Reading an antibody interface with a PemK/MazF toxin, mutant by mutant

The target is a type II toxin-antitoxin system PemK/MazF family toxin from Sphingomonadales: MTVFEPGAIVHAPFPHVERAVIVRRPALILATFDTQDTGIGPLAWALMITNAARPAWRGDVLIPDAESIGLLIPSKVRTAKVTTIATGDAIRIGRLDGRVWTEVRSIVLDALDIC

The starting antibody Fv, numbered sequentially along its heavy (H:) and light (L:) chains, with target residues left unprefixed, is: VH: DVQLQESGPSLVKPSQTLSLTCSVTGDLITNQAWSWIRKFPGNRLEYMGFVNNPTNTFYNPSLKSRISITRDTSKNQYYLDLNSVTTEDTATYYCANYQLVYWGQGTLVTVSA VL: DIVLTQSPATLSVTPGNSVSLSCRASQSISNDLHWYQQKSHESPRLLIKYASFRNSGIPSRFSGSGSGTDFTLSINSVETEDFGMYFCQQDFNLNYTFGGGTKLEIK

The two are predicted to dock like this:
């Protein structure tokens, strides 16, 4: 089964913007969709996780104590950078704590005008 | 803190299957992927592969026909099975997490008639 | 496979002096390069992550630099507990590889 729970942190392959290479980056799972009958493997909506030192965007959420949850460097969730990933290629590295996850979820729901 | 401990036989005969267990404490095995690495005489390290959730695996292509990495979530353990061993498989075997931050102490396995 | 070539194979140093260890990759690996120390009869110890980030608990005399293909581990004012093997490791792809190691020994 290739389904991840909401709040899981995964390492996933992404195309490099300027090179014909695949890079592996951390991402936060929002939702997983079972596509079993379509011939396409399961998909997930994910938010990119990036270096905390990058210039701030509205909606960035700092991850306190990132090393304790499987991130190797100081990190933040970039809630404005949503993407679709194939869960078959994703590798679990950790899970957000409930408080940080609740903050991220609140920002996403607000962006979708859902309360 | 996460701690890992290898266990299994220290001597295996050629052509048999080398089977090792890694016991994980301080975290649930379902919270990340888990690796096996070996160190040959002469200080050469070789990554063997990992098992992740949902039990997808990666195996080093040099081993792919002989290796299996599995886990048992009820025991919080994961396992290495290496088939058809030869004396070239004599090495110290380490378990580690996927990102190679936490390592076991290592266990020497000698393959000898 | 991505080959990591470490040099020198052996480095003799008097405690208190500074040293640099080299790791060169056969292709660009961005900053996906990590450094480990391994003393006799111990497991590898992660020193530096992503070329330049010190792991928690690692003394500040250890530092890393480089990107692409050329990487350096620097030890400022070597202490007696620093002697042992040093390995670089890449995770640019899933088939992780290690360098051949540099032995740091007392002069």
């Amino acid at each position: 089964m290739t389904v991840f729970e909401p709040g899981a942190i995964v390492h996933a392959p992404f195309p490099h913007v300027e090179r014909a290479v695949i890079v592996r980056r951390p991402a936060l799972i929002l939702a997983t969709f079972d596509t079993q009958d379509t011939g396409i493997g399961p998909l997930a909506w994910a938010l990119m996780i990036t270096n905390a030192a990058r210039p701030a965007w509205r909606g960035d959420v700092l991850i306190p104590d990132a090393e304790s949850i499987g991130l190797l460097i100081p990190s933040k969730v970039r809630t404005a950078k949503v993407t679709t990933i194939a869960t078959g290629d994703a590798i679990r590295i950790g899970r957000l704590d409930g408080r940080v996850w609740t903050e991220v979820r609140s920002i996403v729901l607000d962006a979708l005008d859902i309360c | 803190d996460v701690q890992l401990q290898e266990s299994g036989p220290s001597l295996v005969k050629p052509s048999q299957t080398l089977s090792l267990t890694c016991s994980v404490t301080g975290d649930l095995i379902t919270n990340q992927a888990w690796s096996w690495i070996r160190k040959f005489p002469g200080n050469r390290l070789e990554y063997m592969g990992f098992v992740n959730n949902p039990t997808n695996t990666f195996y080093n292509p040099s081993l792919k026909s002989r290796i299996s990495i599995t886990r048992d979530t009820s025991k919080n353990q994961y396992y290495l099975d290496l088939n058809s061993v030869t004396t070239e498989d004599t090495a110290t075997y380490y378990c580690a997490n996927y990102q190679l931050v936490y390592w076991g102490q290592g266990t020497l396995v000698t393959v000898s008639a | 496979d991505i080959v990591l070539t470490q040099s020198p194979a052996t480095l003799s140093v008097t405690p208190g002096n500074s040293v640099s260890l080299s790791c060169r990759a056969s292709q660009s690996i961005s900053n996906d390069l990590h450094w480990y120390q391994q003393k006799s009869h111990e497991s590898p110890r992660l020193l530096i992550k992503y070329a330049s980030f010190r792991n928690s608990g690692i003394p500040s005399r250890f530092s890393g630099s480089g990107s692409g293909t050329d990487f350096t581990l620097s030890i400022n004012s070597v202490e007696t507990e620093d002697f042992g093997m040093y390995f670089c490791q890449q995770d640019f792809n899933l088939n992780y590889t290690f360098g051949g190691g540099t032995k740091l020994e007392i002069k």

Every structure and effect described here is a computed prediction, judged at the binding interface rather than measured.

What happens to the starting design with H:Y98→F + L:F53→L? The predicted effect is strongly negative. In the starting design, H:Y98 in CDR-H3 hydrogen-bonds to H11 and packs against H11, I91 and I93, while L:F53 in CDR-L2 rests on I73 and P74. The mutant cannot be placed reliably on the target. Losing the tyrosine's hydroxyl or the light-chain ring could be responsible. The starting design remains the current lead.

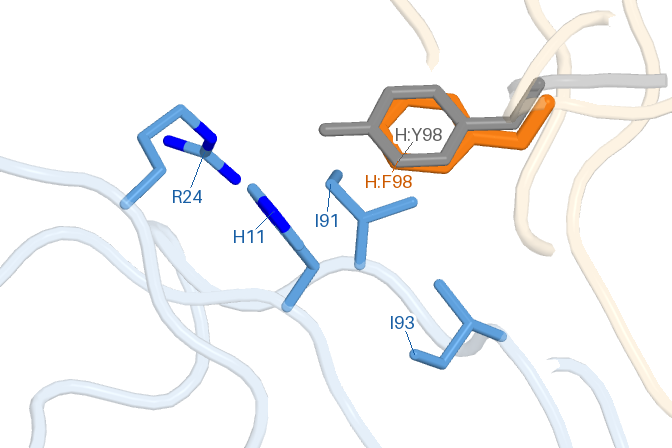
H:Y98→F near H11, R24, I91 and I93, with the old side chain gray, the new one orange and target residues blue, as in all the close-ups. Each close-up shows one of several predicted models, with close polar atoms joined by dashes; some don't hold up in repeat predictions, and the text doesn't count them.

What about L:D91→S + L:N93→D, both in CDR-L3? This pair is predicted to be advantageous. Neither position holds a steady target contact before or after, although H:N52 gains a hydrogen bond to the R92 backbone. Moving a negative charge along the loop may act indirectly, but the local contacts offer no explanation. Both replacements enter the current lead.

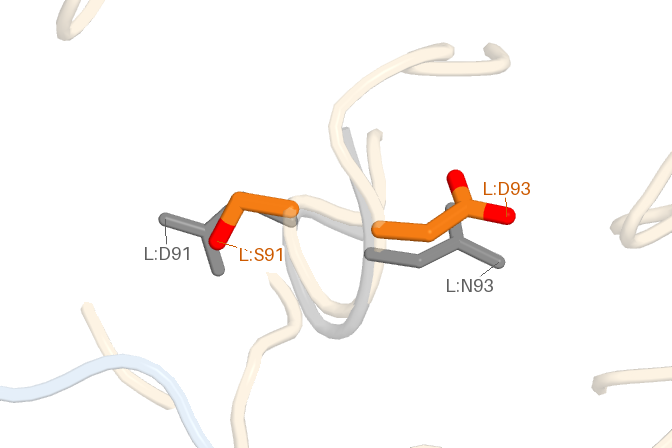
L:D91→S + L:N93→D, with no target residue near enough to draw.

How does H:N52→D + H:Q99→N fare? Predicted affinity falls. H:N52 in CDR-H2 hydrogen-bonds to the backbones of A90 and R92 and packs on I91; aspartate touches only R92. In CDR-H3, the shorter asparagine keeps H:Q99's bond to the G70 backbone and its contact with L72, but misses I93. Reduced packing on the isoleucines is a plausible cost, and neither replacement is kept.

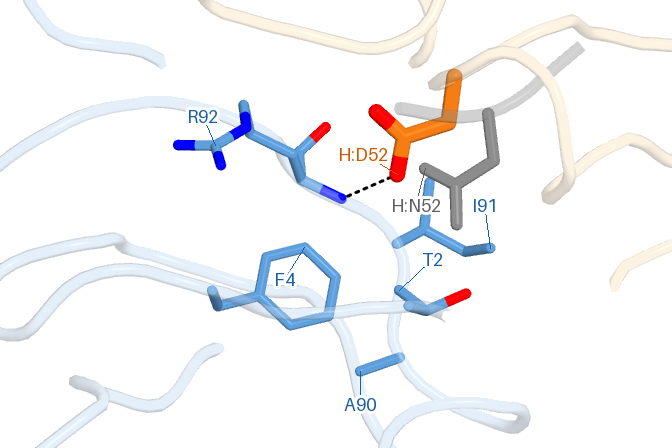
H:N52→D beside A90, I91 and R92.

Where does H:N52→G + L:L94→F leave the design? It is predicted to be tolerated. Glycine gives up the contacts of H:N52, and H:T30 and H:A33 lose their backbone bonds to R92. Meanwhile, the phenylalanine in CDR-L3 keeps leucine's packing on R24 and adds I91, and H:N56 bonds to the A90 backbone. Gains and losses may cancel, and the current lead stands.

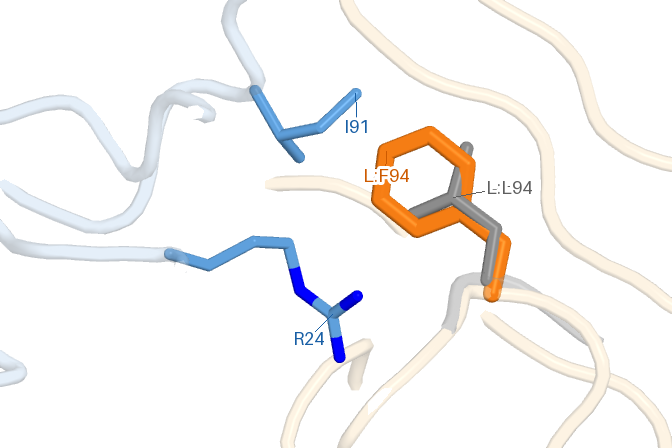
L:L94→F beside R24 and I91.

What follows from H:P54→Y + H:Y98→L? The mutant is predicted to diminish binding sharply. H:P54 in CDR-H2 has no steady target contact, though a proline can shape its loop. Leucine at H:98 lacks both the ring and the hydroxyl that meet H11. With no dependable model of the complex, the cause stays open, and the pair is dropped.

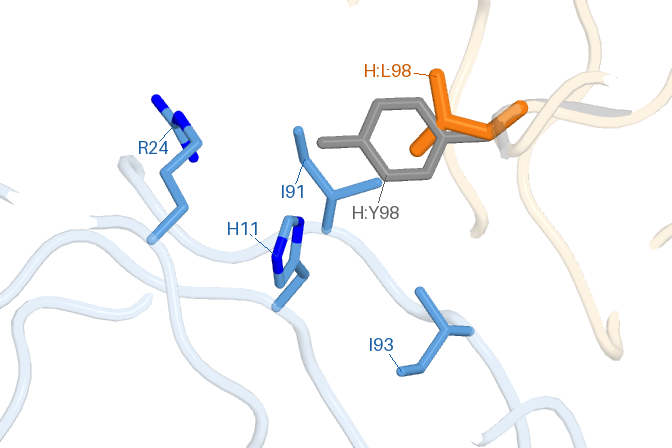
H:Y98→L, laid onto the current lead's pose, with H11, R24, I91 and I93.

And H:N52→Y + H:Y98→N? This is predicted to be severely damaging. The new H:Y52 packs on I91 and R92 and bonds to the R92 backbone, but H:N98 only grazes I91, abandoning H11 and I93. CDR-H1 also loses contacts with R92 and I93. Asparagine seems too small to stand in for the tyrosine, and the current lead is unchanged.

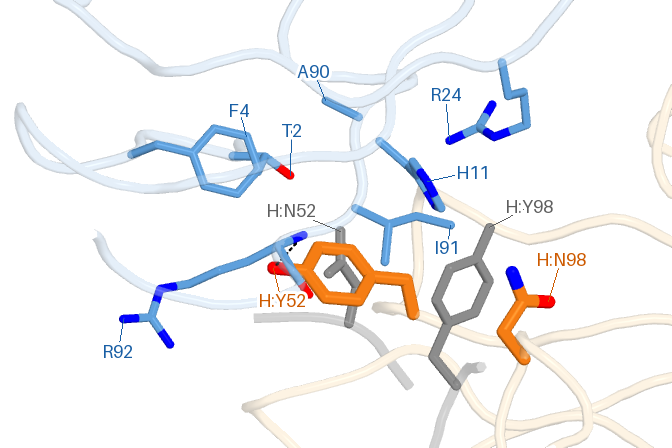
H:N52→Y + H:Y98→N among F4, H11, A90, I91 and R92.

What does H:N52→Y + L:Y50→M do? It is predicted to boost binding. H:Y52 gives up asparagine's bond to A90 but keeps the one to R92, and spreads its ring over F4, I91 and R92. In CDR-L2, flexible methionine touches both L72 and I73, where tyrosine touched only L72, and L:F92 picks up V23. Broader nonpolar packing probably helps, though the credit cannot be divided. The same CDR-H1 contacts vanish as in the previous mutant, which points to H:Y98→N as the likely problem there. Both replacements join the current lead.

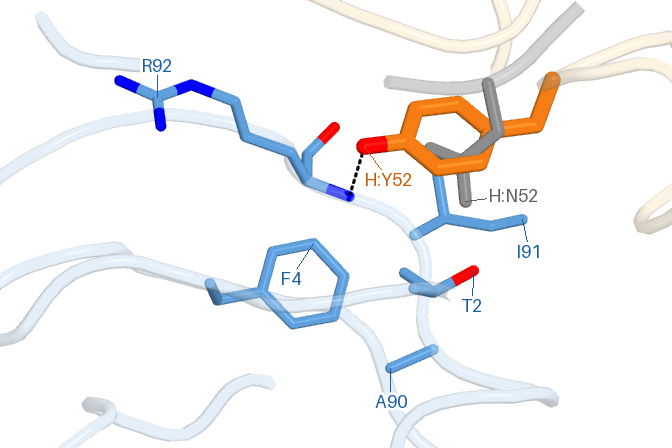
H:N52→Y beside F4, A90, I91 and R92.

What comes of H:T57→P + L:S30→L? Predicted affinity rises. H:57 in CDR-H2 has no steady target contact with either side chain. In CDR-L1, serine only skims R25, whereas leucine brushes H16, R19, V23 and R25. H:N31 gains a hydrogen bond to R92, while H:N56 loses its bonds to G88 and A90. Proline may stiffen its loop and leucine may add a little packing, but such light contacts explain the result only in part. This mutant becomes the current lead.

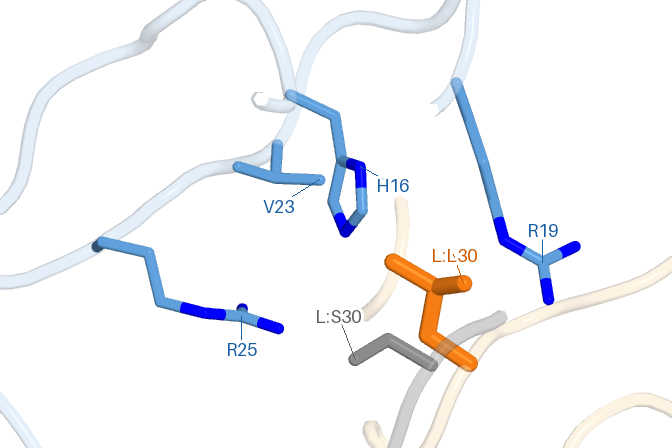
L:S30→L near H16, R19, V23 and R25.

How does the interface respond to L:L30→K + L:M50→I? The predicted effect is negative. Lysine puts a positive charge close to R19 and R25, while isoleucine keeps methionine's contacts with L72 and I73. H:N31 also loses its bond to R92. Repulsion from the arginines is the likeliest reading, and the pair is set aside.

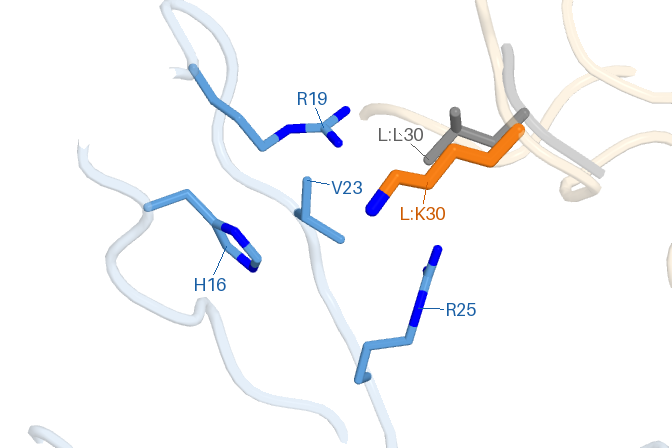
L:L30→K near H16, R19, V23 and R25.

What should we expect from H:Y52→R + H:Y98→M? Predicted affinity falls steeply. Both tyrosines pack on I91, with H:Y52 bonding to the R92 backbone and H:Y98 to H11. Arginine would bring a like charge toward R92, and methionine cannot supply the hydroxyl. These remain guesses, since the mutant has no trustworthy binding pose. Both tyrosines stay.

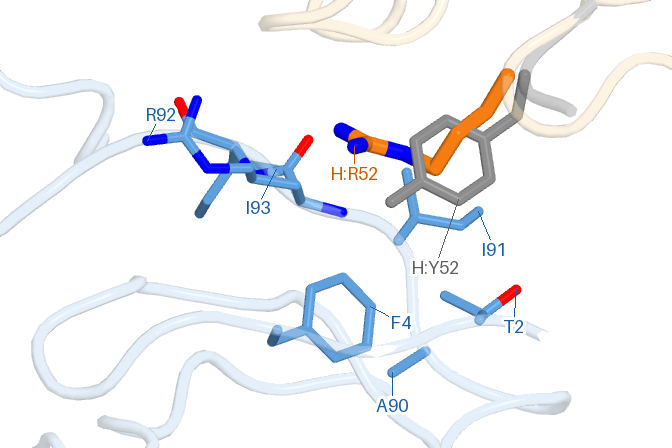
H:Y52→R, laid onto the current lead's pose, with F4, I91, R92 and I93.

Does H:F50→L + L:S56→D make a difference? The predicted effect is about neutral. In CDR-H2, leucine only skims I91, where phenylalanine packed against it, and the aspartate in CDR-L2 loses serine's faint contact with E67. H:N31 and H:Y52 let go of R92, while L:S28 gains a hydrogen bond to R19. The contacts do not make clear why these losses cost so little. The current lead is retained.

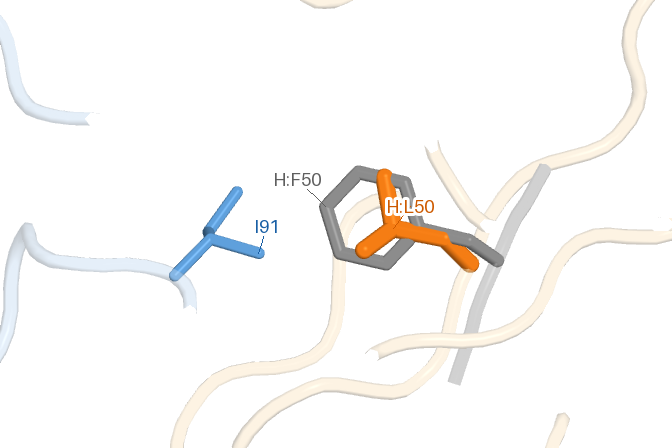
H:F50→L beside I91.

What of H:N31→T + H:N53→Q? These replacements are predicted to be tolerated. Threonine in CDR-H1 still hydrogen-bonds to R92, now through its own backbone, and glutamine in CDR-H2 brushes T2 just as asparagine does. L:N31 adds a bond to R25. Similar polar side chains seem to serve about equally here, and neither is adopted.

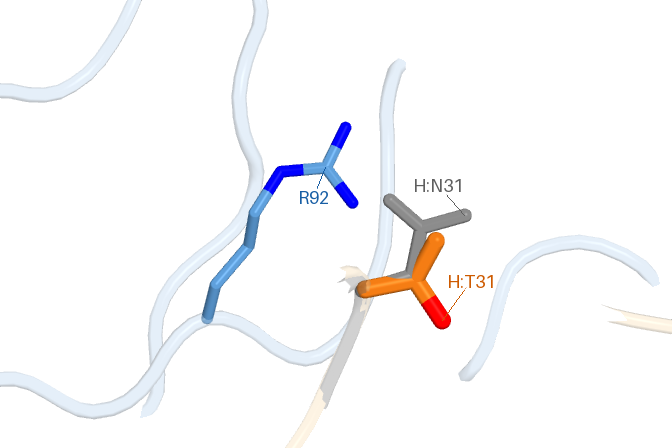
H:N31→T beside R92.

How does L:D32→T + L:F53→I turn out? It is predicted to be highly damaging. L:D32 in CDR-L1 forms a salt bridge with R25, whereas neutral threonine makes no steady contact. Isoleucine at L:53 holds I73 but loses P74, a proline that offers a good face for an aromatic ring. Either loss could matter, and new packing of L:L30 on V23 does not compensate. The current lead holds.

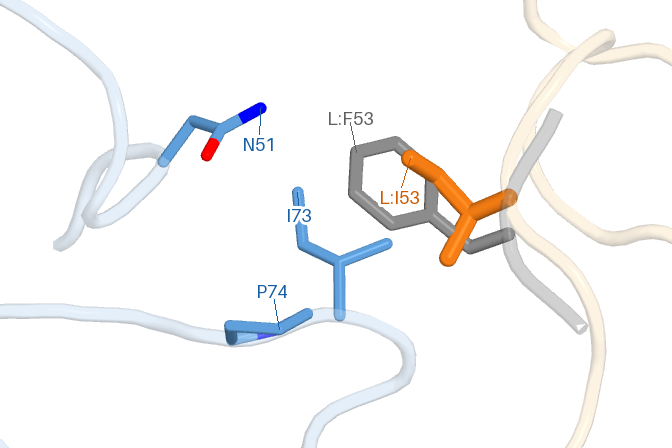
L:F53→I near N51, I73 and P74.

What is the effect of H:Q99→G + L:S56→G? The pair is predicted to diminish binding greatly. H:Q99 bonds to the G70 backbone and packs on L72; glycine loses the bond and hardly reaches L72. H:Y52 also loses its bond to R92. Since L:S56 only grazes E67 and an earlier mutant tolerates its replacement, the missing H:99 side chain is the stronger suspect, although either glycine could loosen its loop. Neither is carried forward.

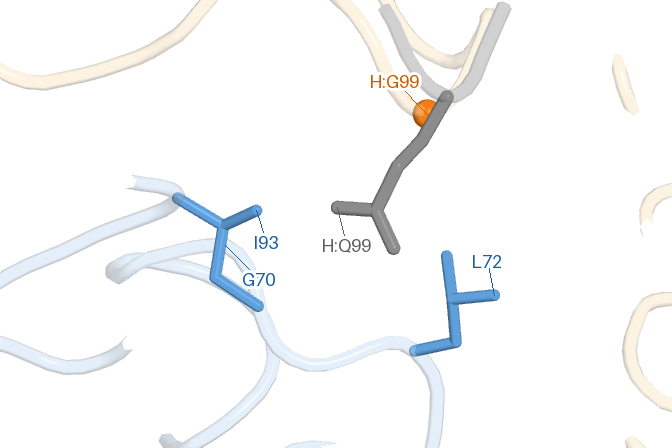
H:Q99→G near G70, L72 and I93.

Where does H:Y98→E + L:R54→K take us? The predicted effect is heavily negative. Glutamate keeps contact with I91 but loses H11 and I93, and places a charge on a largely nonpolar patch. Lysine in CDR-L2 preserves arginine's charge and its slight contact with E67. Because that replacement changes so little, the loss of H:Y98 probably dominates. The current lead stays.

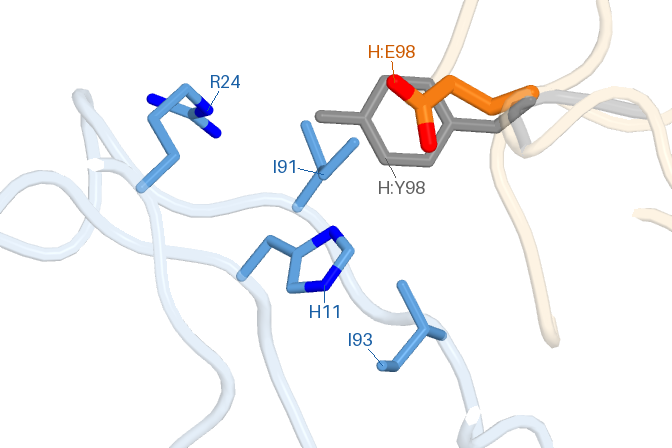
H:Y98→E among H11, R24, I91 and I93.

What happens with H:Q99→L + L:S28→Y? Predicted affinity is essentially unchanged. Leucine loses the G70 bond but packs on both L72 and I93. In CDR-L1, tyrosine packs on and hydrogen-bonds to R19, which serine scarcely reaches. Set beside the asparagine and glycine mutants, this suggests that filling the space at H:99 matters more than the bond, though L:Y28 could be masking a cost. The mutant does not displace the current lead.

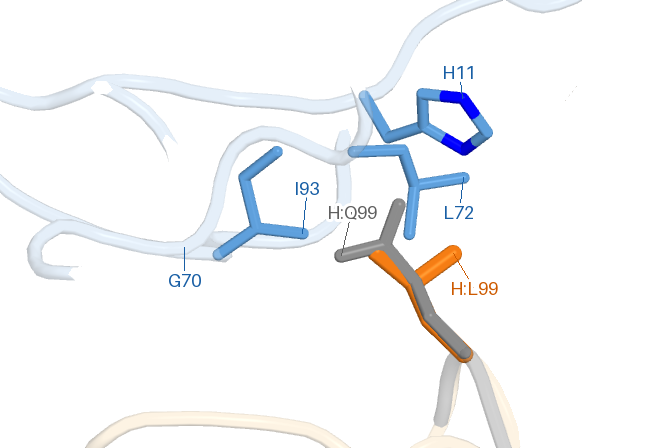
H:Q99→L near H11, G70, L72 and I93.

And H:N31→W + H:Y52→H? This pair is predicted to be tolerated. Tryptophan trades asparagine's R92 bond for packing on R95 and a backbone bond to G94. Histidine keeps tyrosine's contacts with I91 and R92 and adds F4, while H:T30, H:Q32 and H:A33 regain their contacts with R92 and I93. The smaller ring seems to offer a comparable arrangement, and the current lead remains.

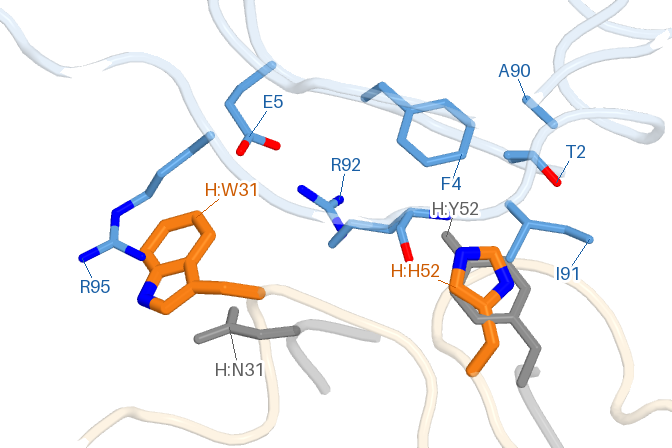
H:N31→W + H:Y52→H near F4, I91, R92 and R95.

What does H:Y98→G + L:L30→F bring? Predicted affinity falls markedly. Phenylalanine packs on H16, V21 and V23, more firmly than leucine, but glycine at H:98 has no steady target contact. Vacating the site over H11, I91 and I93 probably outweighs anything the new ring offers. The pair is discarded.

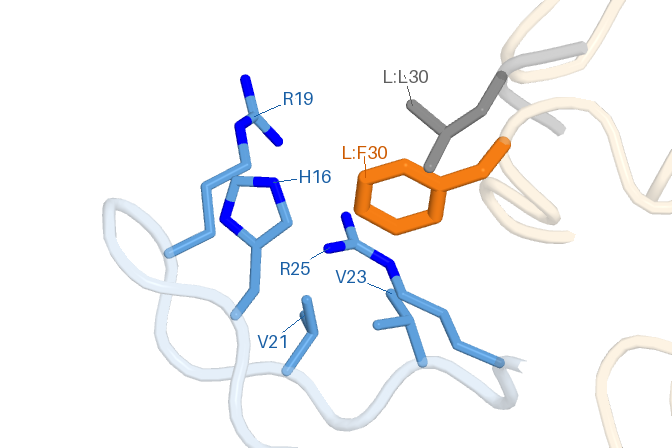
L:L30→F among H16, R19, V21, V23 and R25.

The best design overall carries H:N52→Y + H:T57→P + L:S30→L + L:Y50→M + L:D91→S + L:N93→D. Its interface is confidently modelled, and it is predicted to bind far better than the starting design.

Its sequence is: VH: DVQLQESGPSLVKPSQTLSLTCSVTGDLITNQAWSWIRKFPGNRLEYMGFVYNPTNPFYNPSLKSRISITRDTSKNQYYLDLNSVTTEDTATYYCANYQLVYWGQGTLVTVSA VL: DIVLTQSPATLSVTPGNSVSLSCRASQSILNDLHWYQQKSHESPRLLIKMASFRNSGIPSRFSGSGSGTDFTLSINSVETEDFGMYFCQQSFDLNYTFGGGTKLEIK

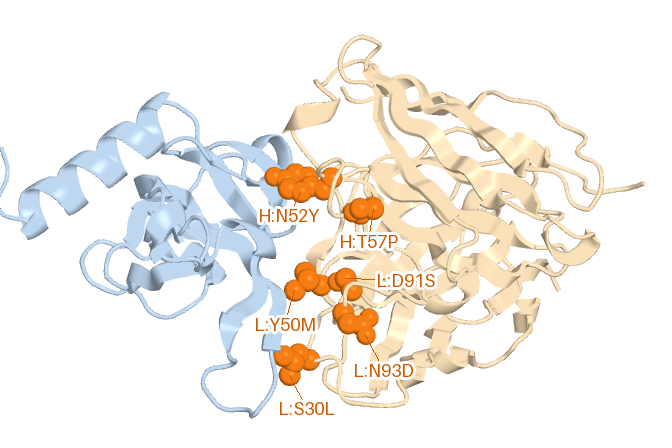
The whole final complex, with the target pale blue, the binder pale orange and side chains that differ from the start as orange spheres.

So what does this target want from a binder? Above all, the predictions favor tyrosine at H:98, with its ring on H11, I91 and I93 and a hydrogen bond to H11. Every mutant that replaces it fares far worse, even with phenylalanine, although each carries a second replacement. Nearby, they favor a neutral ring at H:52 against I91 and R92, and a side chain with the reach of glutamine or leucine at H:99 against L72. H:31 and H:50 appear more forgiving.

On the light chain, they favor methionine at L:50 and phenylalanine at L:53 over L72, I73 and P74, and aspartate at L:32 opposite R25. Leucine suits L:30, and L:L94 packs on R24. The framework residue L:K49 forms a salt bridge with E67 and bonds to the L72 backbone, but no mutant tests it. H:P57, L:S91 and L:D93 arrive in favorable pairs without steady contacts of their own.

The predictions argue against replacing H:Y98, shortening H:99, removing the L:32 charge together with the L:53 ring, and placing a positive charge beside R19 and R25.